Target, Peptidase M15C domain-containing protein: MINSRKIDDLLPVVQDKARKFLELCHENDIDILITSTYRDAESQNALYAQGRTQPGKIVTNAKAGESWHNHRCAFDVVPIVNGKACWDTKNPVWQTIGSLGKEAGLEWAGDWKRFKEFPHFQYTGGKTLAQLRNGERVA

Starting minibinder: QTLAERAREALQAQANGEDDMTQMDLVQKLAELLEDAGVEVDPEALALVVSDERDKQLADEPVRPNPSERTLENFVTEMVAFVELLAEQ

Predicted starting complex, target first:
Amino acid sequence: MINSRKIDDLLPVVQDKARKFLELCHENDIDILITSTYRDAESQNALYAQGRTQPGKIVTNAKAGESWHNHRCAFDVVPIVNGKACWDTKNPVWQTIGSLGKEAGLEWAGDWKRFKEFPHFQYTGGKTLAQLRNGERVA
Amino acid sequence: QTLAERAREALQAQANGEDDMTQMDLVQKLAELLEDAGVEVDPEALALVVSDERDKQLADEPVRPNPSERTLENFVTEMVAFVELLAEQ
Repeated sequence: MINSRKIDDLLPVVQDKARKFLELCHENDIDILITSTYRDAESQNALYAQGRTQPGKIVTNAKAGESWHNHRCAFDVVPIVNGKACWDTKNPVWQTIGSLGKEAGLEWAGDWKRFKEFPHFQYTGGKTLAQLRNGERVA
Repeated sequence: QTLAERAREALQAQANGEDDMTQMDLVQKLAELLEDAGVEVDPEALALVVSDERDKQLADEPVRPNPSERTLENFVTEMVAFVELLAEQ
């Protein structure tokens, strides 16, 4: 299974935006740890089968293609504050990196009215997940 | 209160945006509920499940989700079922 943390596994247009985002954060004295980028479809289905049709514990409820990460268009981060990963979403650094991601041309899930997800950034080119699952391309 | 009822309350609160509750807040609450039930869970793995279920339920929605009440209820129902599956194993 690939649960990549590499920018290189994102679509080229998304790589450009992610690198711009990291640059903007660095210019503001914020280091970013990328915690997830691409999640491989074959490995996702293998994880889904665990505890269902294959031995082991149940670990996921999603099949291949049911995640933005399956389509190389999304990545998760955490800001590093005082040498430590800052998981406290009340820390103002989160709003700062959310704004910098938007400046880089990314959508920030911390802005969503419902299902807020502060670590998650994406670029979908205006496509829905269903459109991508049907073979439409972000760019 | 049952595990299912406690999970439903937390999931509905996050889905409704109550108190600006985030996915991380939800994951922490679910992990605590599961730990109280004797189930150890990796919070990072649970976070992926939450995000994946959201993505699955919102697959036809625009990237700025403002989902219907039915879509929110589907998310909550599927996640409660998943929490119960974790507790049974």

All structures and outcomes here are computed predictions about the binding interface, not measurements.

## T22N

T22N, in a binder loop, is a predicted gain and becomes the baseline. Threonine rests against target F118. Asparagine keeps that contact, reaches target T89 and K116, and hydrogen-bonds to T89, so its longer polar side chain probably fits better. Binder Q14 also gains hydrogen bonds to the target backbone.

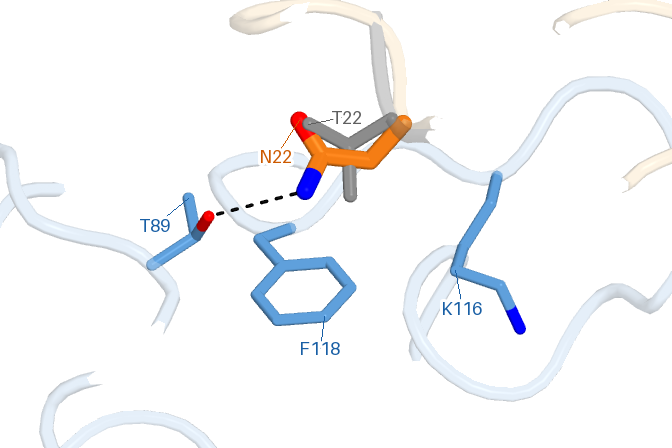
T22N beside target T89, K116 and F118, with the old side chain gray, the new one orange and target residues blue. Only one of the repeated predictions is pictured each time, with dashes for its possible hydrogen bonds; a bond that most other predictions lack is treated as absent in the text.

## D55F, L58F, Q89A

This mutant, with D55F and L58F in helix 3 and Q89A at the C-terminus, ranks far lower and is discarded. In the baseline, binder D55 and Q89 hydrogen-bond to the target backbone at W68 and I58 respectively, and binder L58 lies against target F115. The mutant cannot be placed reliably, so no new contacts explain the loss.

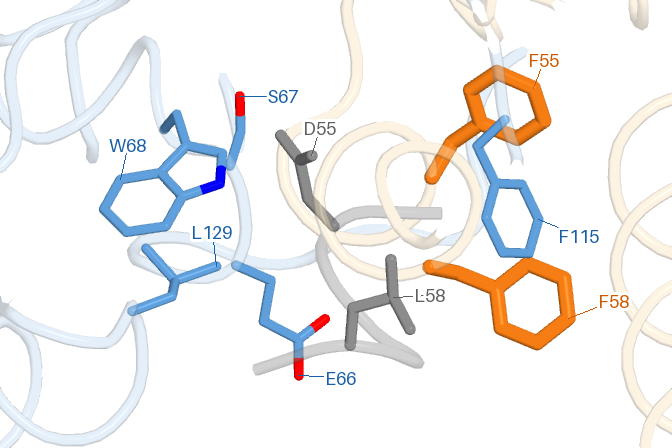
D55F and L58F laid onto the baseline pose, near target S67, W68 and F115.

## R54S, A59M, Q89M

Combining R54S in helix 3 with the loop mutations A59M and Q89M gives a large predicted loss, and the baseline stands. Binder R54 lies against target W112 and F115 and forms a salt bridge with E117, while binder A59 pairs with the target backbone at L129 and A130. Serine lacks arginine's reach and charge, but without a dependable model of the complex, that explanation is tentative.

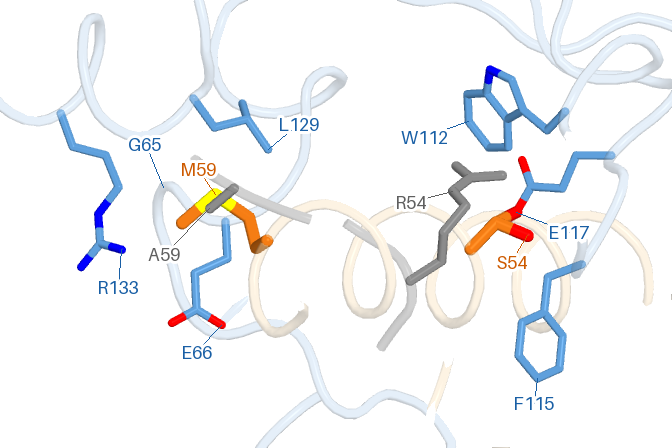
R54S and A59M with target W112, F115, E117 and L129.

## Q14Y

Q14Y, in helix 1, is computed to be strongly favorable and is carried forward. Glutamine hydrogen-bonds to the target backbone at F115 through its main chain and at K116 through its side chain. Tyrosine reaches both with its side chain while still leaning on F115. A rigid ring tipped with a hydroxyl plausibly suits this mix of aromatic surface and exposed backbone.

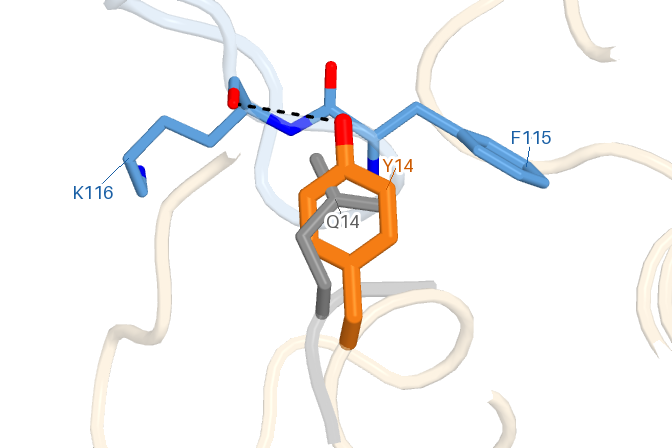
Q14Y beside target F115 and K116.

## E44Q, A45S, R64P

E44Q and A45S in helix 3, with R64P in the following loop, rank higher, and all are kept. Binder positions 44 and 45 only graze the target. Where R64 skims target E107 and W112, proline settles against W112, as does neighboring binder V63. Proline may steady the loop there, though its effect is not isolated.

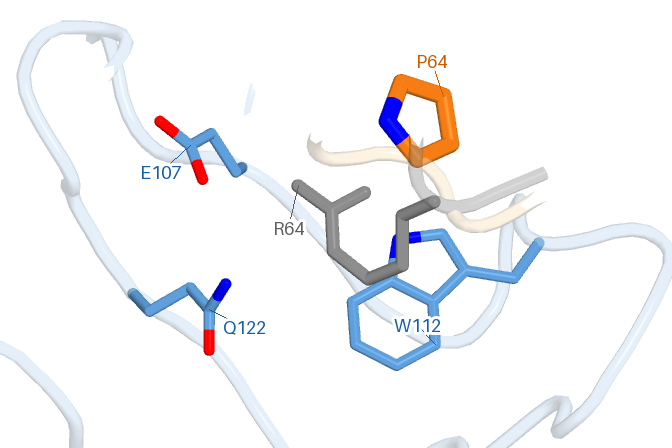
R64P near target E107, W112 and Q122.

## P65G

A predicted loss follows P65G, in the same loop, so proline stays. Glycine gives up the contact with target W112 and finds no lasting replacement, while binder P67 leaves target F115. Extra flexibility may loosen the loop.

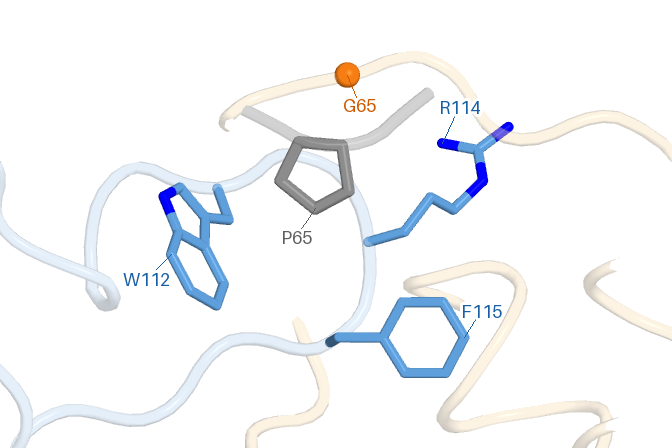
P65G with target W112, R114 and F115.

## E40D, R54Y, L72F

The mutant carrying E40D in a loop, R54Y in helix 3 and L72F in helix 4 ranks lower and is dropped. Contacts at binder positions 40 and 72 are unchanged. Tyrosine preserves arginine's packing against target W112 and F115 but loses the salt bridge to E117. The missing charge is the likeliest cause, despite new hydrogen bonds elsewhere.

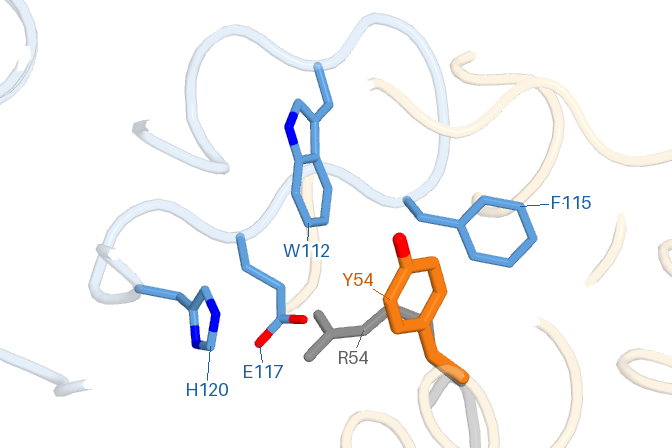
R54Y among target W112, F115, E117 and H120.

## D52L

D52L, in helix 3, leaves the ranking about level and is not adopted. Aspartate forms a salt bridge with target R39 and hydrogen bonds with Q44 and T60, whereas leucine simply rests against target Q44 and A62. The contacts do not readily explain why losing these polar bonds costs so little.

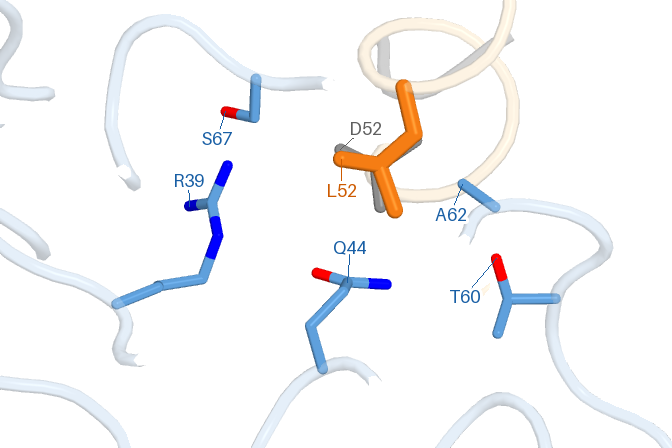
D52L with target R39, Q44, T60 and A62.

## S45T

S45T, also in helix 3, is computed to be neutral, and serine remains. Threonine's extra methyl turns a glancing touch on target V59 into packing, which apparently adds little here.

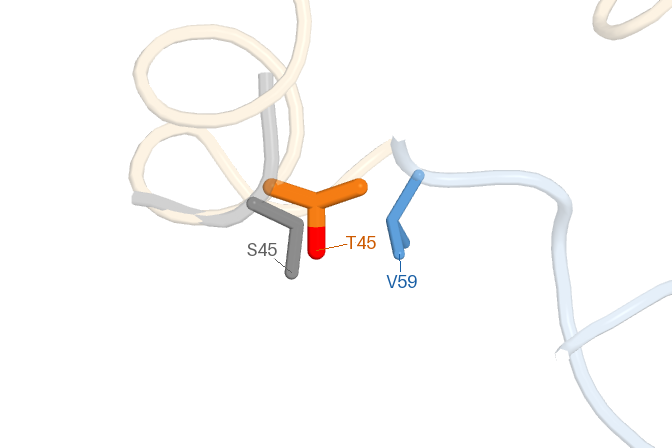
S45T next to target V59.

## Y14F, E40Q, P67W

Together, Y14F in helix 1 and the loop mutations E40Q and P67W are computed to be unfavorable, and none is kept. Phenylalanine still meets target F115 but has no hydroxyl to bond to the F115 and K116 backbone. Binder position 40 loses its backbone hydrogen bond to target K57, while tryptophan spreads across target W112, R114 and F115. The hydroxyl is a reasonable suspect, though not tested alone.

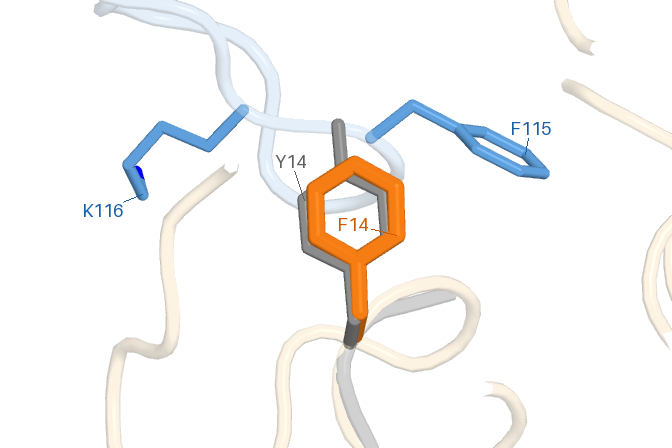
Y14F beside target F115 and K116.

## P64W

The loop mutation P64W ranks lower and is set aside. Tryptophan keeps the contact with target W112 and adds D111, but binder P65 loses its hold on W112. The loop shape that proline supports may matter more than added surface.

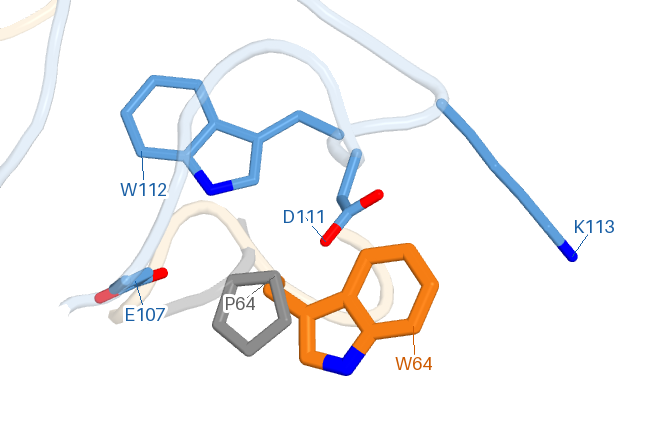
P64W near target E107, D111, W112 and K113.

## N16E, D55W, D60F

N16E in helix 1, D55W in helix 3 and D60F in the next loop bring a large predicted loss and are rejected. The binder shifts on the target. Its position 55 trades target S67 and W68, including the backbone hydrogen bond, for F115, and its position 60 moves to target W112. Binder D20 also loses its salt bridge to target K116. As with D55F, an aromatic may not fit the aspartate's site, although both mutants carry other changes.

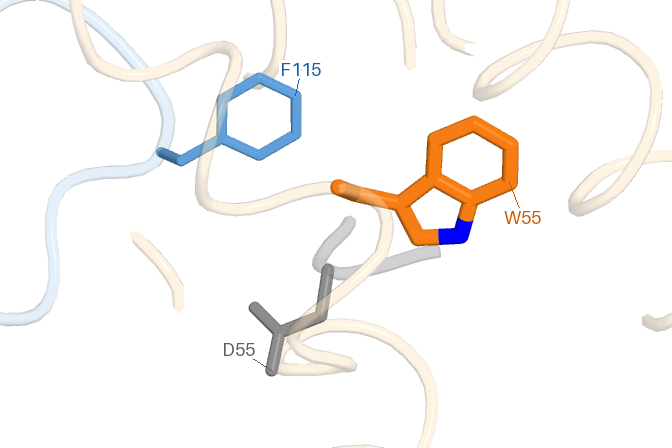
D55W near target F115, with the old binder laid onto the new pose.

## V49A, R70K, L85R

V49A in helix 3, with R70K and L85R in helix 4, gives a predicted gain and forms the new baseline. Alanine replaces valine's packing against target V59 with a hydrogen bond between backbones, perhaps by allowing a closer approach. Arginine retains leucine's contact with target I58 and bonds to the G51 backbone, despite the nearby positive charge of target R52. Binder position 70 makes no stable contact either way. Either new bond could contribute.

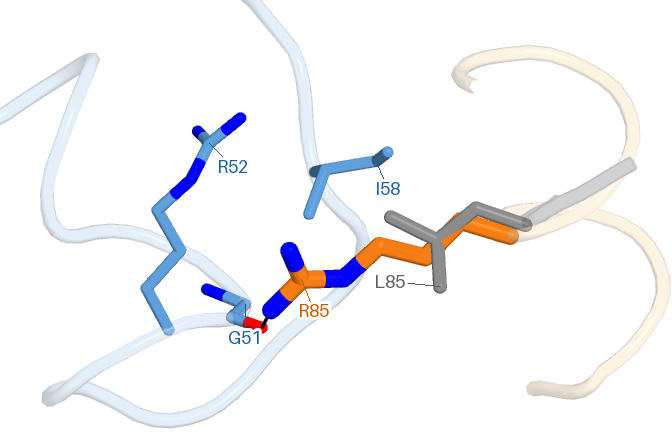
L85R with target G51, R52 and I58.

## V41M

Little changes in the ranking with the loop mutation V41M, so valine stays. Methionine lies against target K57, which valine only brushes, but covering a flexible lysine may be worth little.

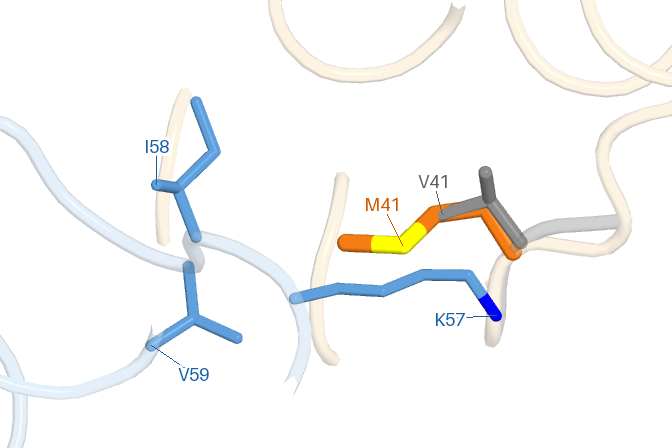
V41M beside target K57, I58 and V59.

## P65E

P65E ranks about even with the baseline and is not retained. This loop position exchanges packing against target W112 for a backbone hydrogen bond to target R114. Glycine also loses W112 yet ranks lower, which suggests that the new bond compensates or that glutamate keeps the loop better ordered.

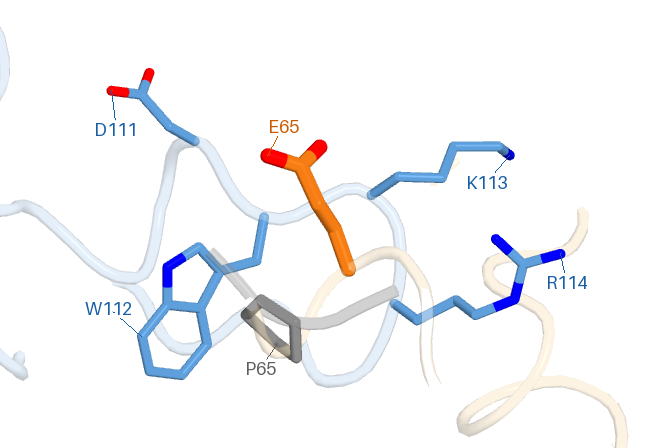
P65E near target W112 and R114.

## L48P, E53Y, L58V

The helix 3 mutations L48P, E53Y and L58V amount to a predicted loss, leaving the baseline in place. Proline loses leucine's contact with target V59, and binder A49 loses its backbone bond there, possibly because proline distorts the helix. Tyrosine adds packing against target T60 and N61, while the shorter valine scarcely reaches target F115. Their effects cannot be separated.

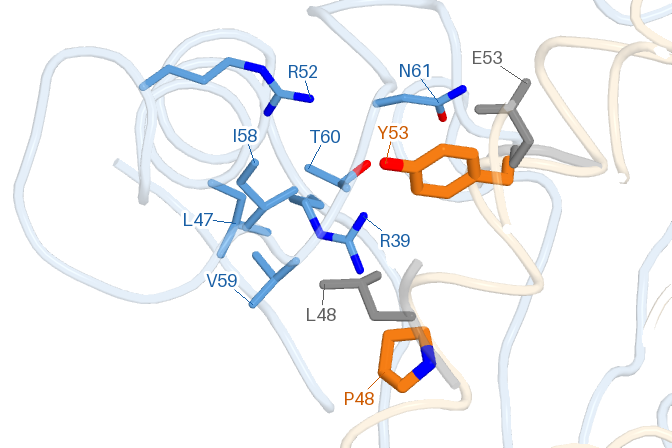
L48P and E53Y with target V59, T60 and N61.

## N22L, D60I, E61Y

The loop mutations N22L, D60I and E61Y are computed to be strongly unfavorable and are discarded. Leucine touches the same target residues as asparagine but cannot hydrogen-bond to T89, and binder D20 loses its salt bridge to target K116. Binder positions 60 and 61 stay at the fringe, so their new hydrophobic groups find little to cover. The lost polar bonds may account for part of the drop.

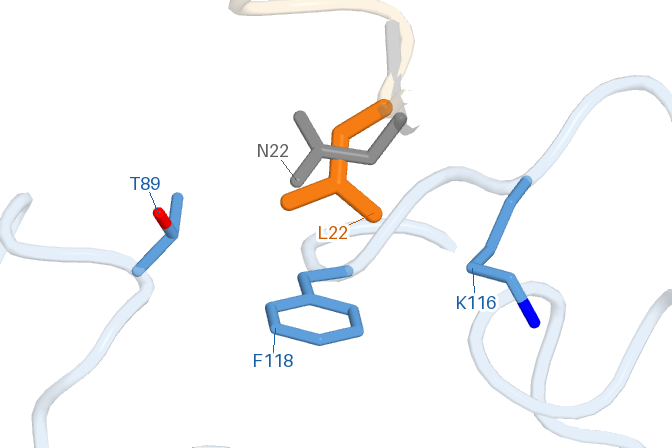
N22L beside target T89, K116 and F118.

## The resulting design

The best design carries Q14Y, T22N, E44Q, A45S, V49A, R64P, R70K and L85R. It ranks far higher than the start, and its interface is predicted with confidence.

Its sequence: QTLAERAREALQAYANGEDDMNQMDLVQKLAELLEDAGVEVDPQSLALAVSDERDKQLADEPVPPNPSEKTLENFVTEMVAFVERLAEQ

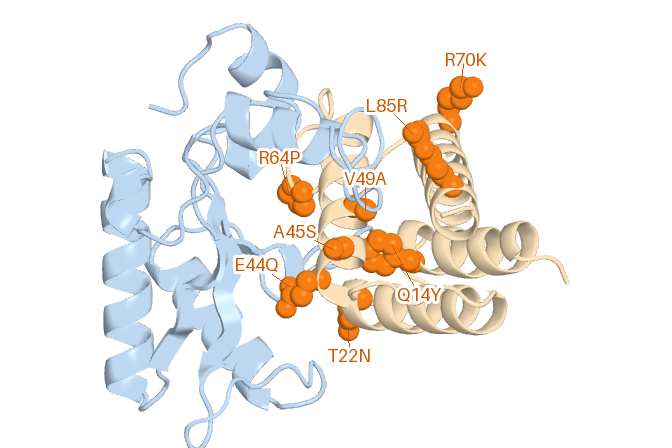
The whole complex, with the target pale blue, the binder pale orange and side chains that differ from the start as orange spheres.

## What the predictions favor

The predictions favor a binder that covers target W112 and F115 while satisfying nearby polar groups. The clearest evidence, from single mutations, supports tyrosine at binder position 14, bonding to the target backbone at F115 and K116, and asparagine at binder position 22, bonding to target T89.

Combined mutations suggest keeping binder R54 for target E117, binder D55 for the target W68 backbone, and binder L58 against target F115. Binder A49 and R85, favored within one mutant, both bond to the target backbone. In the binder loop beside target W112, proline is preferred to tryptophan at 64, and 65 accepts proline or glutamate.

On the binder, the predictions argue against glycine at 65 and, less directly, aromatics at 55, proline at 48, and hydrophobic replacements at 22 and 60. Extra packing at 41 or 45 brings no clear computed benefit, and position 52 tolerates leucine despite losing its salt bridge.